Mutating a minibinder against a bacterial CULT domain-containing protein

A phenylalanine, second to last in its chain, stands out at the site studied here on a bacterial CULT domain-containing protein. The starting design, a 79-residue minibinder, touches this ring and pairs its fourth strand with a strand near the target's N-terminus, while its helix lies against that target strand.

Target sequence: MEEKEHTIKQIYVDAELKEKVKVKTELQPDDWLCIACNKKITTDKERFEYNNQTEFQFINPGGFYFDLITFESADGCREIGEPTLEFTWFKGHSWSFAVCSRCSNHLGWKYVGKYSFYGLIKSRLIKGAALFN

Starting binder: GEYELIEASVAFDPRLGLRRFAFRFRFDGREYAVNAIVFPRGKAVLFIEFPDPEETEEEKEEAIELAIEIFFEQLAKNQ

A model of the two together, with the target as the first chain:
């Protein structure tokens, strides 16, 4: 079947300033964005398999539940603090807090050991594909 | 510019905690569809469809400015 060609443009605006805003890159369906400020954090191509999984469910000592996605890199994050092995969910991997580099929202943890990767909290990210529908 | 708003809706997506605006308007013989996602602190992205492949960039820019104006009106009405 022949599909009609459509051009779709993404226009970014600041409704408080009532103006267009310039962005470095457009949203893609495979992007993962900070839920607090919509900064691009990482993409699906960065997914990292640990023991053949890229998604994990953990409970911290305080009883809070975390659904993590693991990524090899997350350029939208910055790390806070000295890495520690204490209470690590990934044996042999130290962790430090990973936050959104724009708004400092806590997004997860950077892990370093045999591998170097990020474990990011799924509920604190928006998948780009969800915005296209 | 002069335009005709054909349809408009707003919905709250409880999974994302975000508002979604959808509207269509007719301008200068063309019909445009717009979907907008509203993020915290007044940030938004508009996805604007351009159905005519022969539309010039100048014509698209004019439609974009109208789409933005319509979006701000819809946002103000749905505070």
């Amino acid at each position: 079947m022949e599909e009609k060609e459509h051009t779709i443009k993404q226009i970014y605006v600041d409704a408080e300033l009532k103006e267009k805003v310039k962005v470095k890159t457009e949203l893609q369906p495979d992007d993962w964005l900070c839920i607090a400020c919509n900064k691009k954090i990482t993409t699906d191509k960065e997914r990292f398999e640990y023991n053949n999984q890229t998604e994990f469910q953990f409970i911290n000592p305080g009883g809070f539940y975390f659904d993590l996605i693991t990524f090899e890199s997350a350029d939208g994050c910055r790390e806070i603090g000295e890495p520690t092995l204490e209470f690590t969910w990934f044996k042999g991997h130290s962790w430090s807090f990973a936050v959104c580099s724009r708004c400092s929202n806590h997004l997860g943890w950077k892990y370093v050991g045999k591998y170097s990767f990020y474990g990011l909290i799924k509920s604190r990210l928006i998948k780009g594909a969800a915005l296209f529908n | 510019g002069e335009y005709e708003l054909i349809e408009a809706s707003v919905a709250f997506d409880p999974r994302l905690g975000l508002r979604r605006f959808a509207f269509r308007f007719r301008f200068d013989g063309r019909e445009y569809a717009v979907n907008a996602i509203v993020f915290p602190r007044g940030k938004a992205v508009l996805f604007i469809e351009f159905p005519d492949p022969e539309e010039t960039e100048e014509e698209k820019e004019e439609a974009i400015e109208l789409a933005i104006e319509i979006f701000f009106e819809q946002l103000a009405k749905n505070q």

Every structure, and every gain, loss or neutral effect described, is a computational estimate rather than a measurement. All mutations are in the binder, and each trial is made on and compared with the current lead, the best design up to that point.

Trial 1. Problem: Is binding to the target diminished in the R41D+F47N+F72Y variant? Solution: No; it is predicted to be enhanced, and this becomes the current lead. On strand 4, F47 lay against target I8, Q10, L131 and F132. N47 keeps the last two contacts and hydrogen bonds to target Q10 and N38, suggesting that an amide suits this partly polar spot. On the helix, Y72 adds a hydrogen bond to the backbone of target D14, while loop residue D41 has no steady partner. The binder also shifts position, and no single mutation can take the credit.

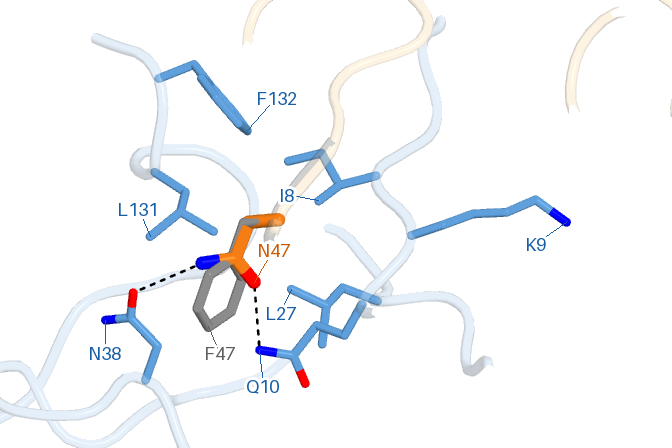
F47N near target Q10, N38, L131 and F132, with the old binder laid onto the new pose, the old side chain gray, the new one orange and target residues blue. The close-ups each come from a single predicted structure, whose polar contacts are dashed; the text goes by what most predictions agree on, which may be fewer bonds.

Trial 2. Problem: How is the thermodynamic favourability of binding affected by A33S? Solution: It is computed to be essentially unaffected, so the current lead stays. Alanine and serine on strand 3 both touch target F132, and the added hydroxyl finds no hydrogen bond on the target.

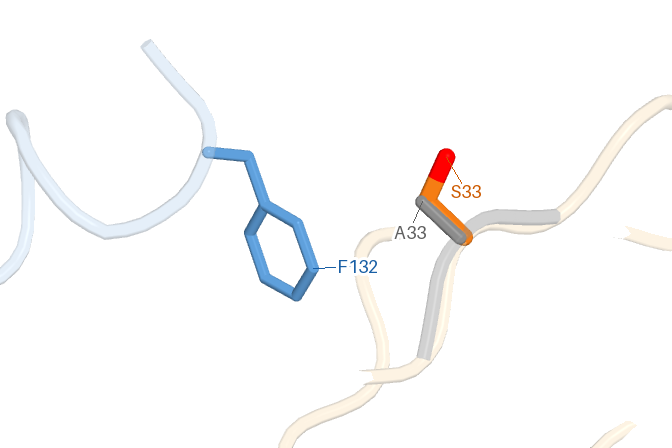
A33S beside target F132.

Trial 3. Problem: If the binder carried F39V+A44L+E57R, would its binding get stronger? Solution: No, it is predicted to weaken greatly, and the variant cannot be placed reliably. In the current lead, F39 on strand 3 covers target C37 and R102, A44 on strand 4 pairs with target V13, and helix residue E57 forms a salt bridge with target K9. Losing the ring, crowding the strand or setting arginine against lysine could each be responsible.

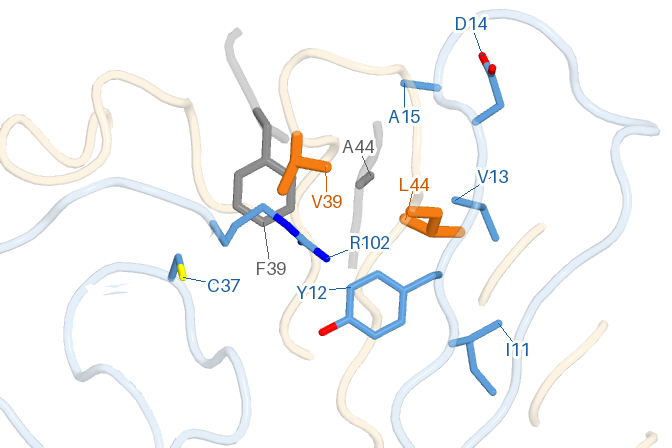
A44L and F39V, laid onto the earlier design's pose, near target V13, C37 and R102.

Trial 4. Problem: How would you describe the impact of R15S+I37T on binding? Solution: Negative, according to the prediction. On strand 3, I37 rests against target C37 and N38, whereas T37 only grazes target A36 and N38. Binder loop position 15 has no steady contact in either form, so lost nonpolar packing at 37 is the likelier cause.

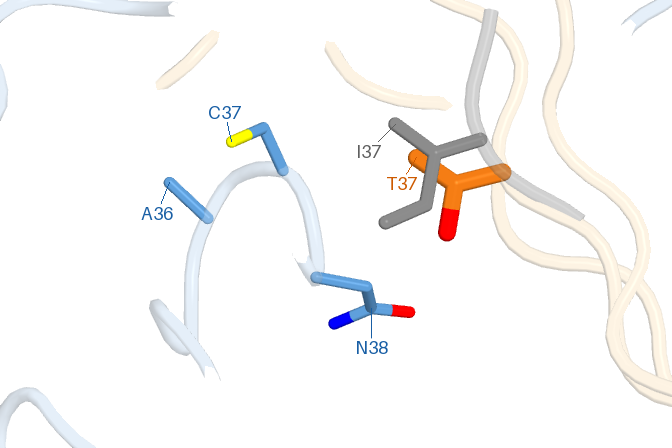
I37T beside target A36, C37 and N38.

Trial 5. Problem: Would R20D disrupt binding to the target? Solution: Yes, modelled binding is weaker. R20, on strand 2, hydrogen bonds to the backbone of target A36, while D20 makes no lasting contact. Aspartate is probably too short, and it cannot replace arginine as a hydrogen bond donor.

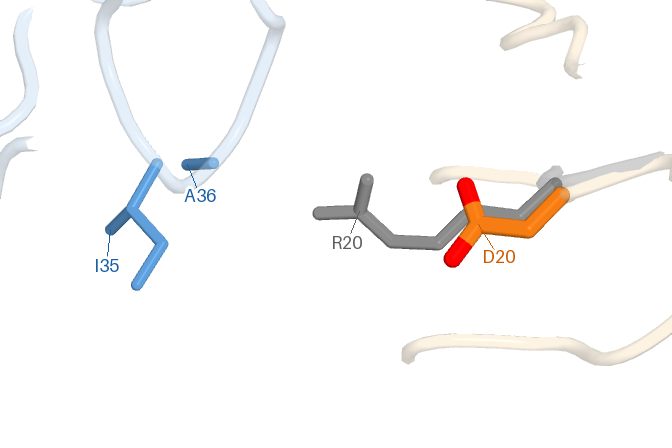
R20D near target I35 and A36.

Trial 6. Problem: Is binding diminished in the A44G+N47M+I68F variant? Solution: Yes, predicted binding is greatly diminished, and no trustworthy complex emerges. Methionine cannot reproduce N47's hydrogen bonds to target Q10 and N38. Glycine may also loosen the strand opposite target V13, and phenylalanine may crowd the helix where I68 meets target I11, V13 and K22.

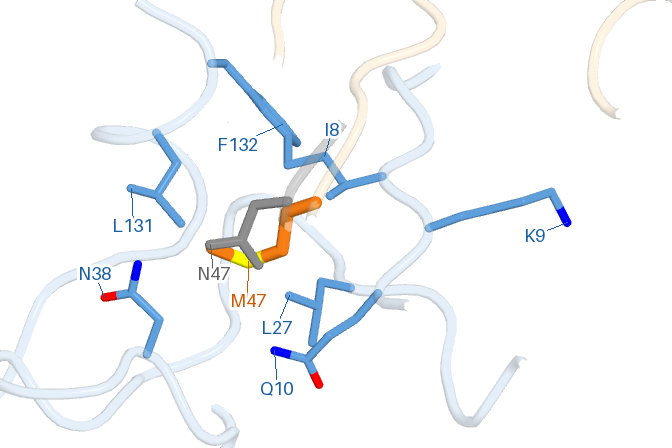
N47M among target Q10, N38, L131 and F132.

Trial 7. Problem: How is the thermodynamic favourability of binding affected by A44I+N47W? Solution: It is computed to fall steeply, leaving the binder's placement uncertain. Tryptophan is probably too bulky for the space N47 occupies among target Q10, N38, L131 and F132. Isoleucine could in principle keep A44's backbone pairing with target V13, but its extra bulk may contribute too.

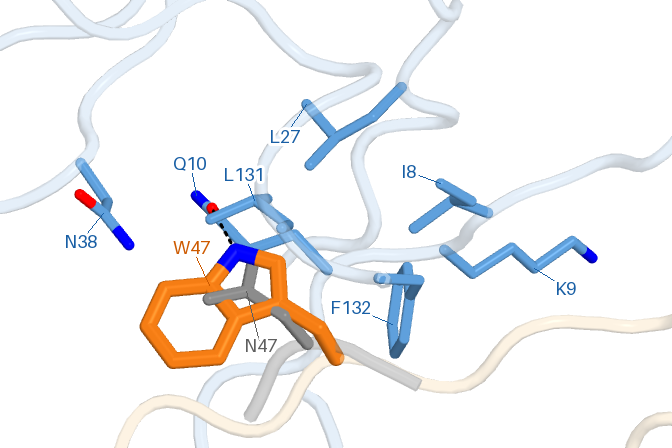
N47W near target Q10, L27, N38 and F132.

Trial 8. Problem: If the binder carried N47L+I48R, would its binding get stronger? Solution: No, it is expected to be far weaker, with no dependable bound arrangement. Leucine is close to asparagine in size but lacks its hydrogen bonding amide. Next along strand 4, I48 pairs with the backbone of target K9, so arginine there might bring like charges together.

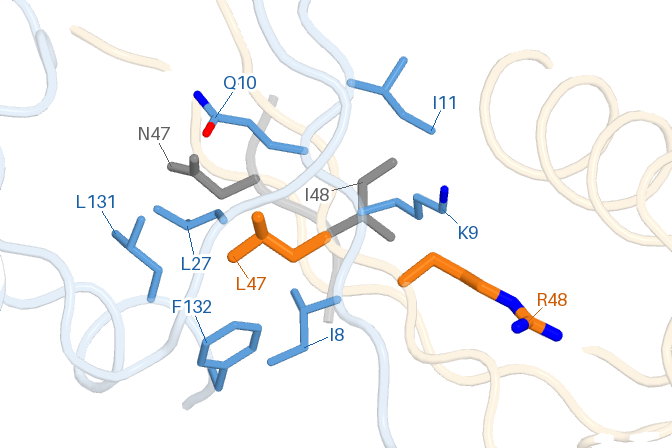
N47L and I48R near target K9, Q10, I11 and F132.

Trial 9. Problem: How would you describe the impact of F71I on binding? Solution: Strongly negative in the prediction, which finds no convincing way to seat the binder. F71 reaches from the helix to target V13. Isoleucine is also hydrophobic, so this lone mutation suggests that the ring's reach or shape matters, either for that contact or for supporting the helix.

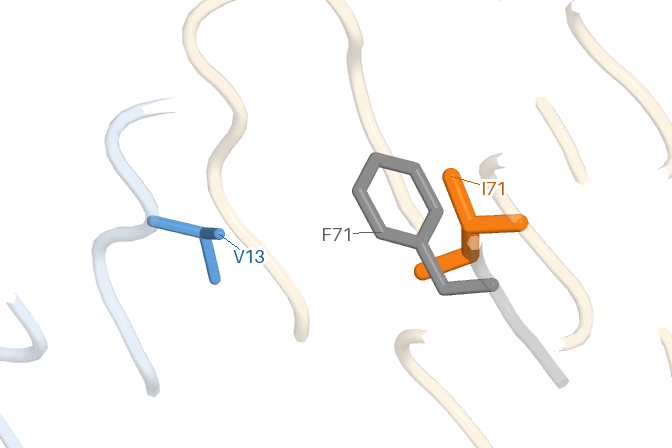
F71I beside target V13.

Trial 10. Problem: Would I48M+E49L disrupt binding? Solution: No, the pair enhances predicted binding and is carried forward. On strand 4, M48 keeps the backbone pairing with target K9 and also reaches target I11. L49 retains the glutamate's contacts with target H6 and F132 and adds target I8. Fuller nonpolar packing on both faces of the strand plausibly explains the gain, though either mutation could dominate.

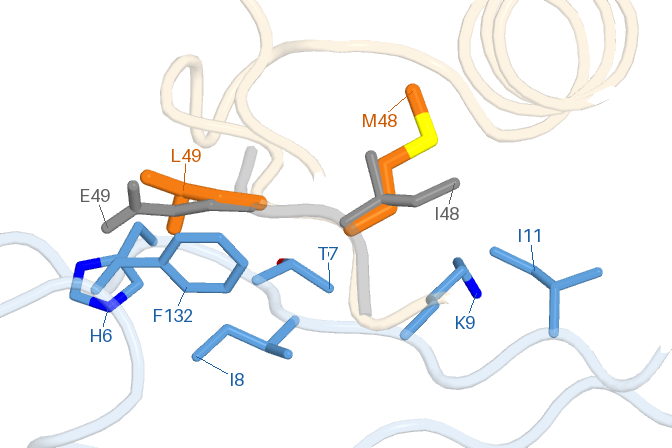
E49L and I48M near target H6, I8, K9, I11 and F132.

Trial 11. Problem: Is binding diminished in the V34I+P53I variant? Solution: No, it is predicted to be about the same, and neither mutation is kept. Binder position 34, on strand 3, only brushes target F132 with either side chain. Loop position 53 trades target K4 for target E5, apparently an even exchange.

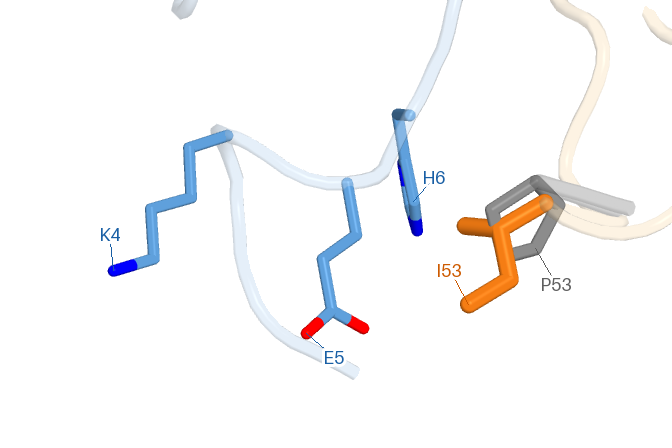
P53I near target K4, E5 and H6.

Trial 12. Problem: How is the thermodynamic favourability of binding affected by N47L+K60Q? Solution: The computed favourability drops sharply. L47 fits against target Q10, L27, N38 and L131, but both of asparagine's hydrogen bonds are gone. On the helix, Q60 gains a hydrogen bond to target K9 while E57 loses its salt bridge to that lysine. The missing amide is a likely cause, although the helix change may share the blame.

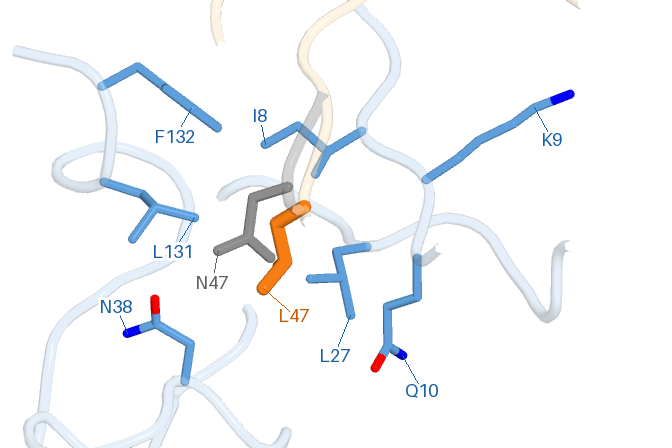
N47L among target Q10, L27, N38 and L131.

Trial 13. Problem: If the binder carried K43L+L49V+Y72H, would its binding get stronger? Solution: No, it is predicted to become much weaker. On strand 4, L43 touches target Y12 but forfeits lysine's salt bridge with target D14, and the shorter V49 misses target I8. H72 preserves the hydrogen bond to the backbone of target D14 but loses target A15. These losses may add up.

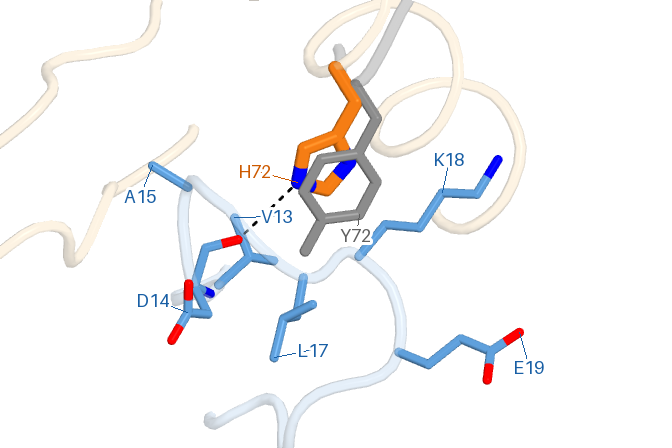
Y72H near target D14, A15 and K18.

Trial 14. Problem: How would you describe the impact of M48D+E65Y on binding? Solution: Heavily negative, as modelled. D48 still pairs with target K9 but gives up target I11, a nonpolar neighbour ill suited to a carboxylate. On the helix, E65 formed salt bridges with target K20 and K22, and tyrosine puts no steady contact in their place.

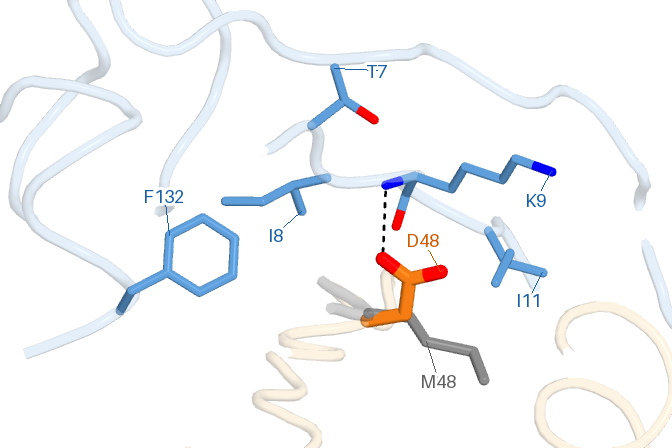
M48D near target K9 and I11.

Trial 15. Problem: Would L49A+E57P disrupt binding? Solution: No, predicted binding looks undisturbed, and the current lead stays. A49 keeps target F132 but loses target H6 and I8, while binder P51 picks up that histidine. P57 drops the salt bridge with target K9. Neither that bridge nor a large side chain at 49 appears essential.

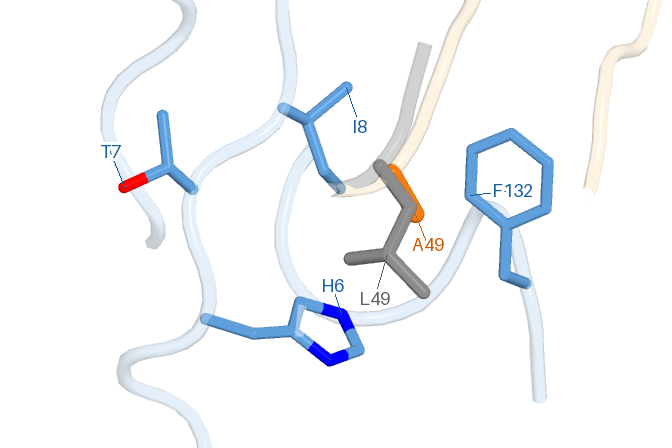
L49A near target H6, I8 and F132.

Trial 16. Problem: Is binding diminished in the I37V variant? Solution: No; computed binding is enhanced, and this becomes the current lead. V37 keeps target C37 and releases target N38. Meanwhile binder L18 settles onto target A36 and C37, and binder L16 onto target N105. A smaller, still nonpolar side chain may let these neighbours approach, which the similarly sized but polar threonine did not achieve.

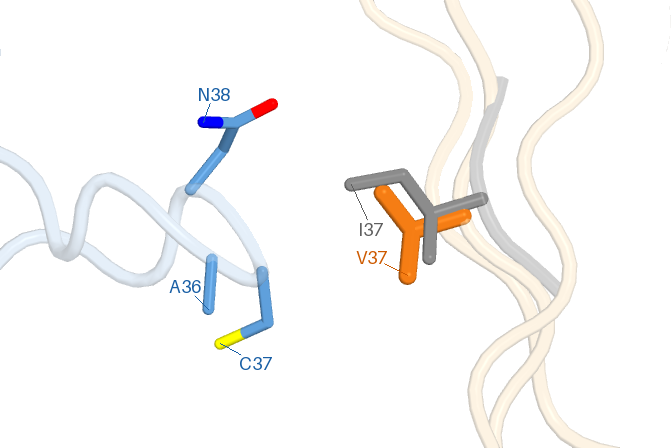
I37V beside target A36, C37 and N38.

Trial 17. Problem: How is the thermodynamic favourability of binding affected by L18P+R20H+L49F? Solution: It is predicted to go far down. P18 loses leucine's contacts with target A36 and C37 and, lacking a backbone NH, may distort strand 2. H20 no longer hydrogen bonds to target A36, and F49 misses target I8. Since alanine at 49 also missed it without evident cost, the strand 2 mutations are the stronger suspects.

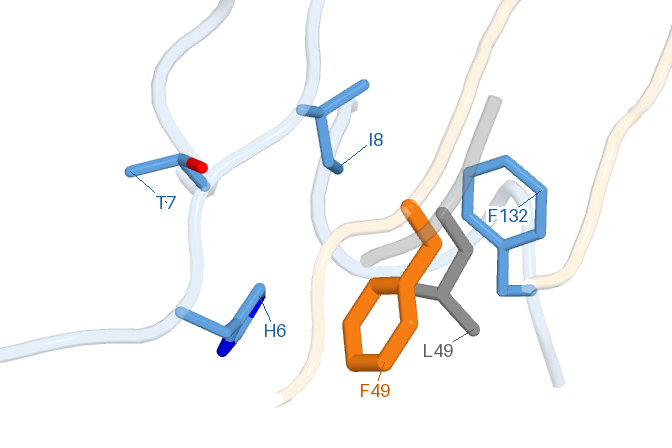
L49F near target H6, I8 and F132.

Trial 18. Problem: If the binder carried R20Y+L66V, would its binding get stronger? Solution: Yes, it is predicted to strengthen, and both mutations are kept. Like arginine, Y20 lies against target A36 and hydrogen bonds to its backbone, while helix position 66 has no steady target contact either way. The unchanged contacts do not explain the gain, though a stiffer side chain at 20 might help.

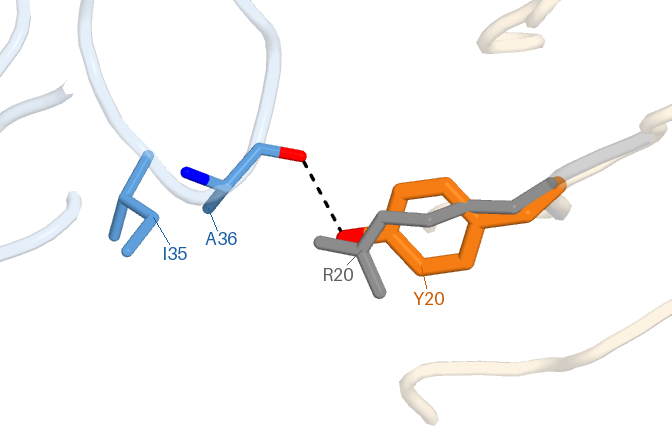
R20Y near target I35 and A36.

Trial 19. Problem: How would you describe the impact of V37M+G42H on binding? Solution: It is expected to be very negative. H42, on strand 4, keeps the backbone pairing with target A15 and adds a hydrogen bond to target E16. M37 regains target N38, but binder L16 loses target N105, L18 loses target C37, and F71 loses target A15. Added bulk at either position may push neighbouring contacts apart.

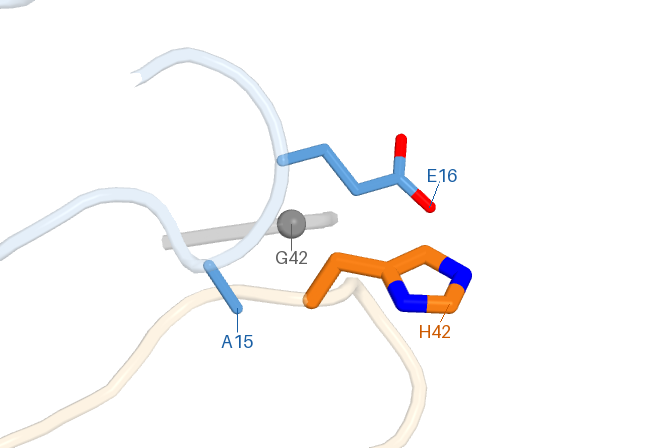
G42H beside target A15 and E16.

The best design overall comes from trial 18. It carries R20Y+I37V+R41D+F47N+I48M+E49L+L66V+F72Y and is predicted to bind far better than the start, with a confidently modelled interface.

Final binder: GEYELIEASVAFDPRLGLRYFAFRFRFDGREYAVNAVVFPDGKAVLNMLFPDPEETEEEKEEAIEVAIEIFYEQLAKNQ

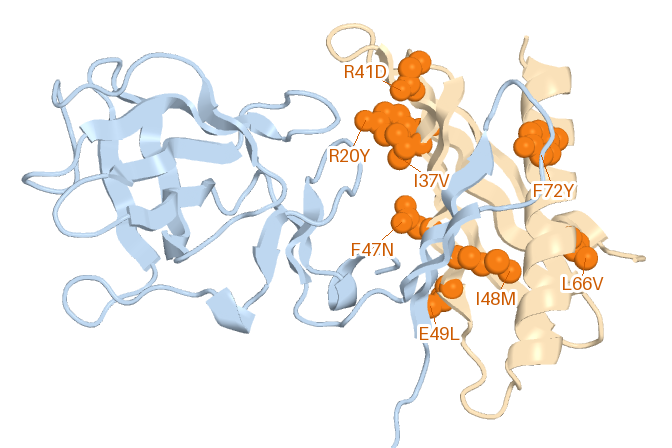
The final complex, with the target pale blue, the binder pale orange and side chains that differ from the start as orange spheres.

What does this target want from a binder? The predictions favour a strand, binder positions 42 to 50, whose backbone pairs with target A15, V13, I11, K9 and T7. They favour asparagine at 47, bonding to target Q10 and N38, and nonpolar side chains at 48 and 49, though size at 49 seems negotiable. On the binder's helix they favour phenylalanine at 71 against target V13 and tyrosine at 72 bonding to the backbone of target D14. Facing target A36 and C37, they favour a small nonpolar valine at 37, leucine at 18 and a long hydrogen bond donor at 20.

The clearest things to avoid are isoleucine at binder position 71 and aspartate at 20, each tested alone. Replacing N47 or A44, putting a charge at 48 or proline at 18, enlarging 37 or 42, and removing the salt bridges of K43 or E65 are also disfavoured in the predictions, though each was tried only alongside other mutations.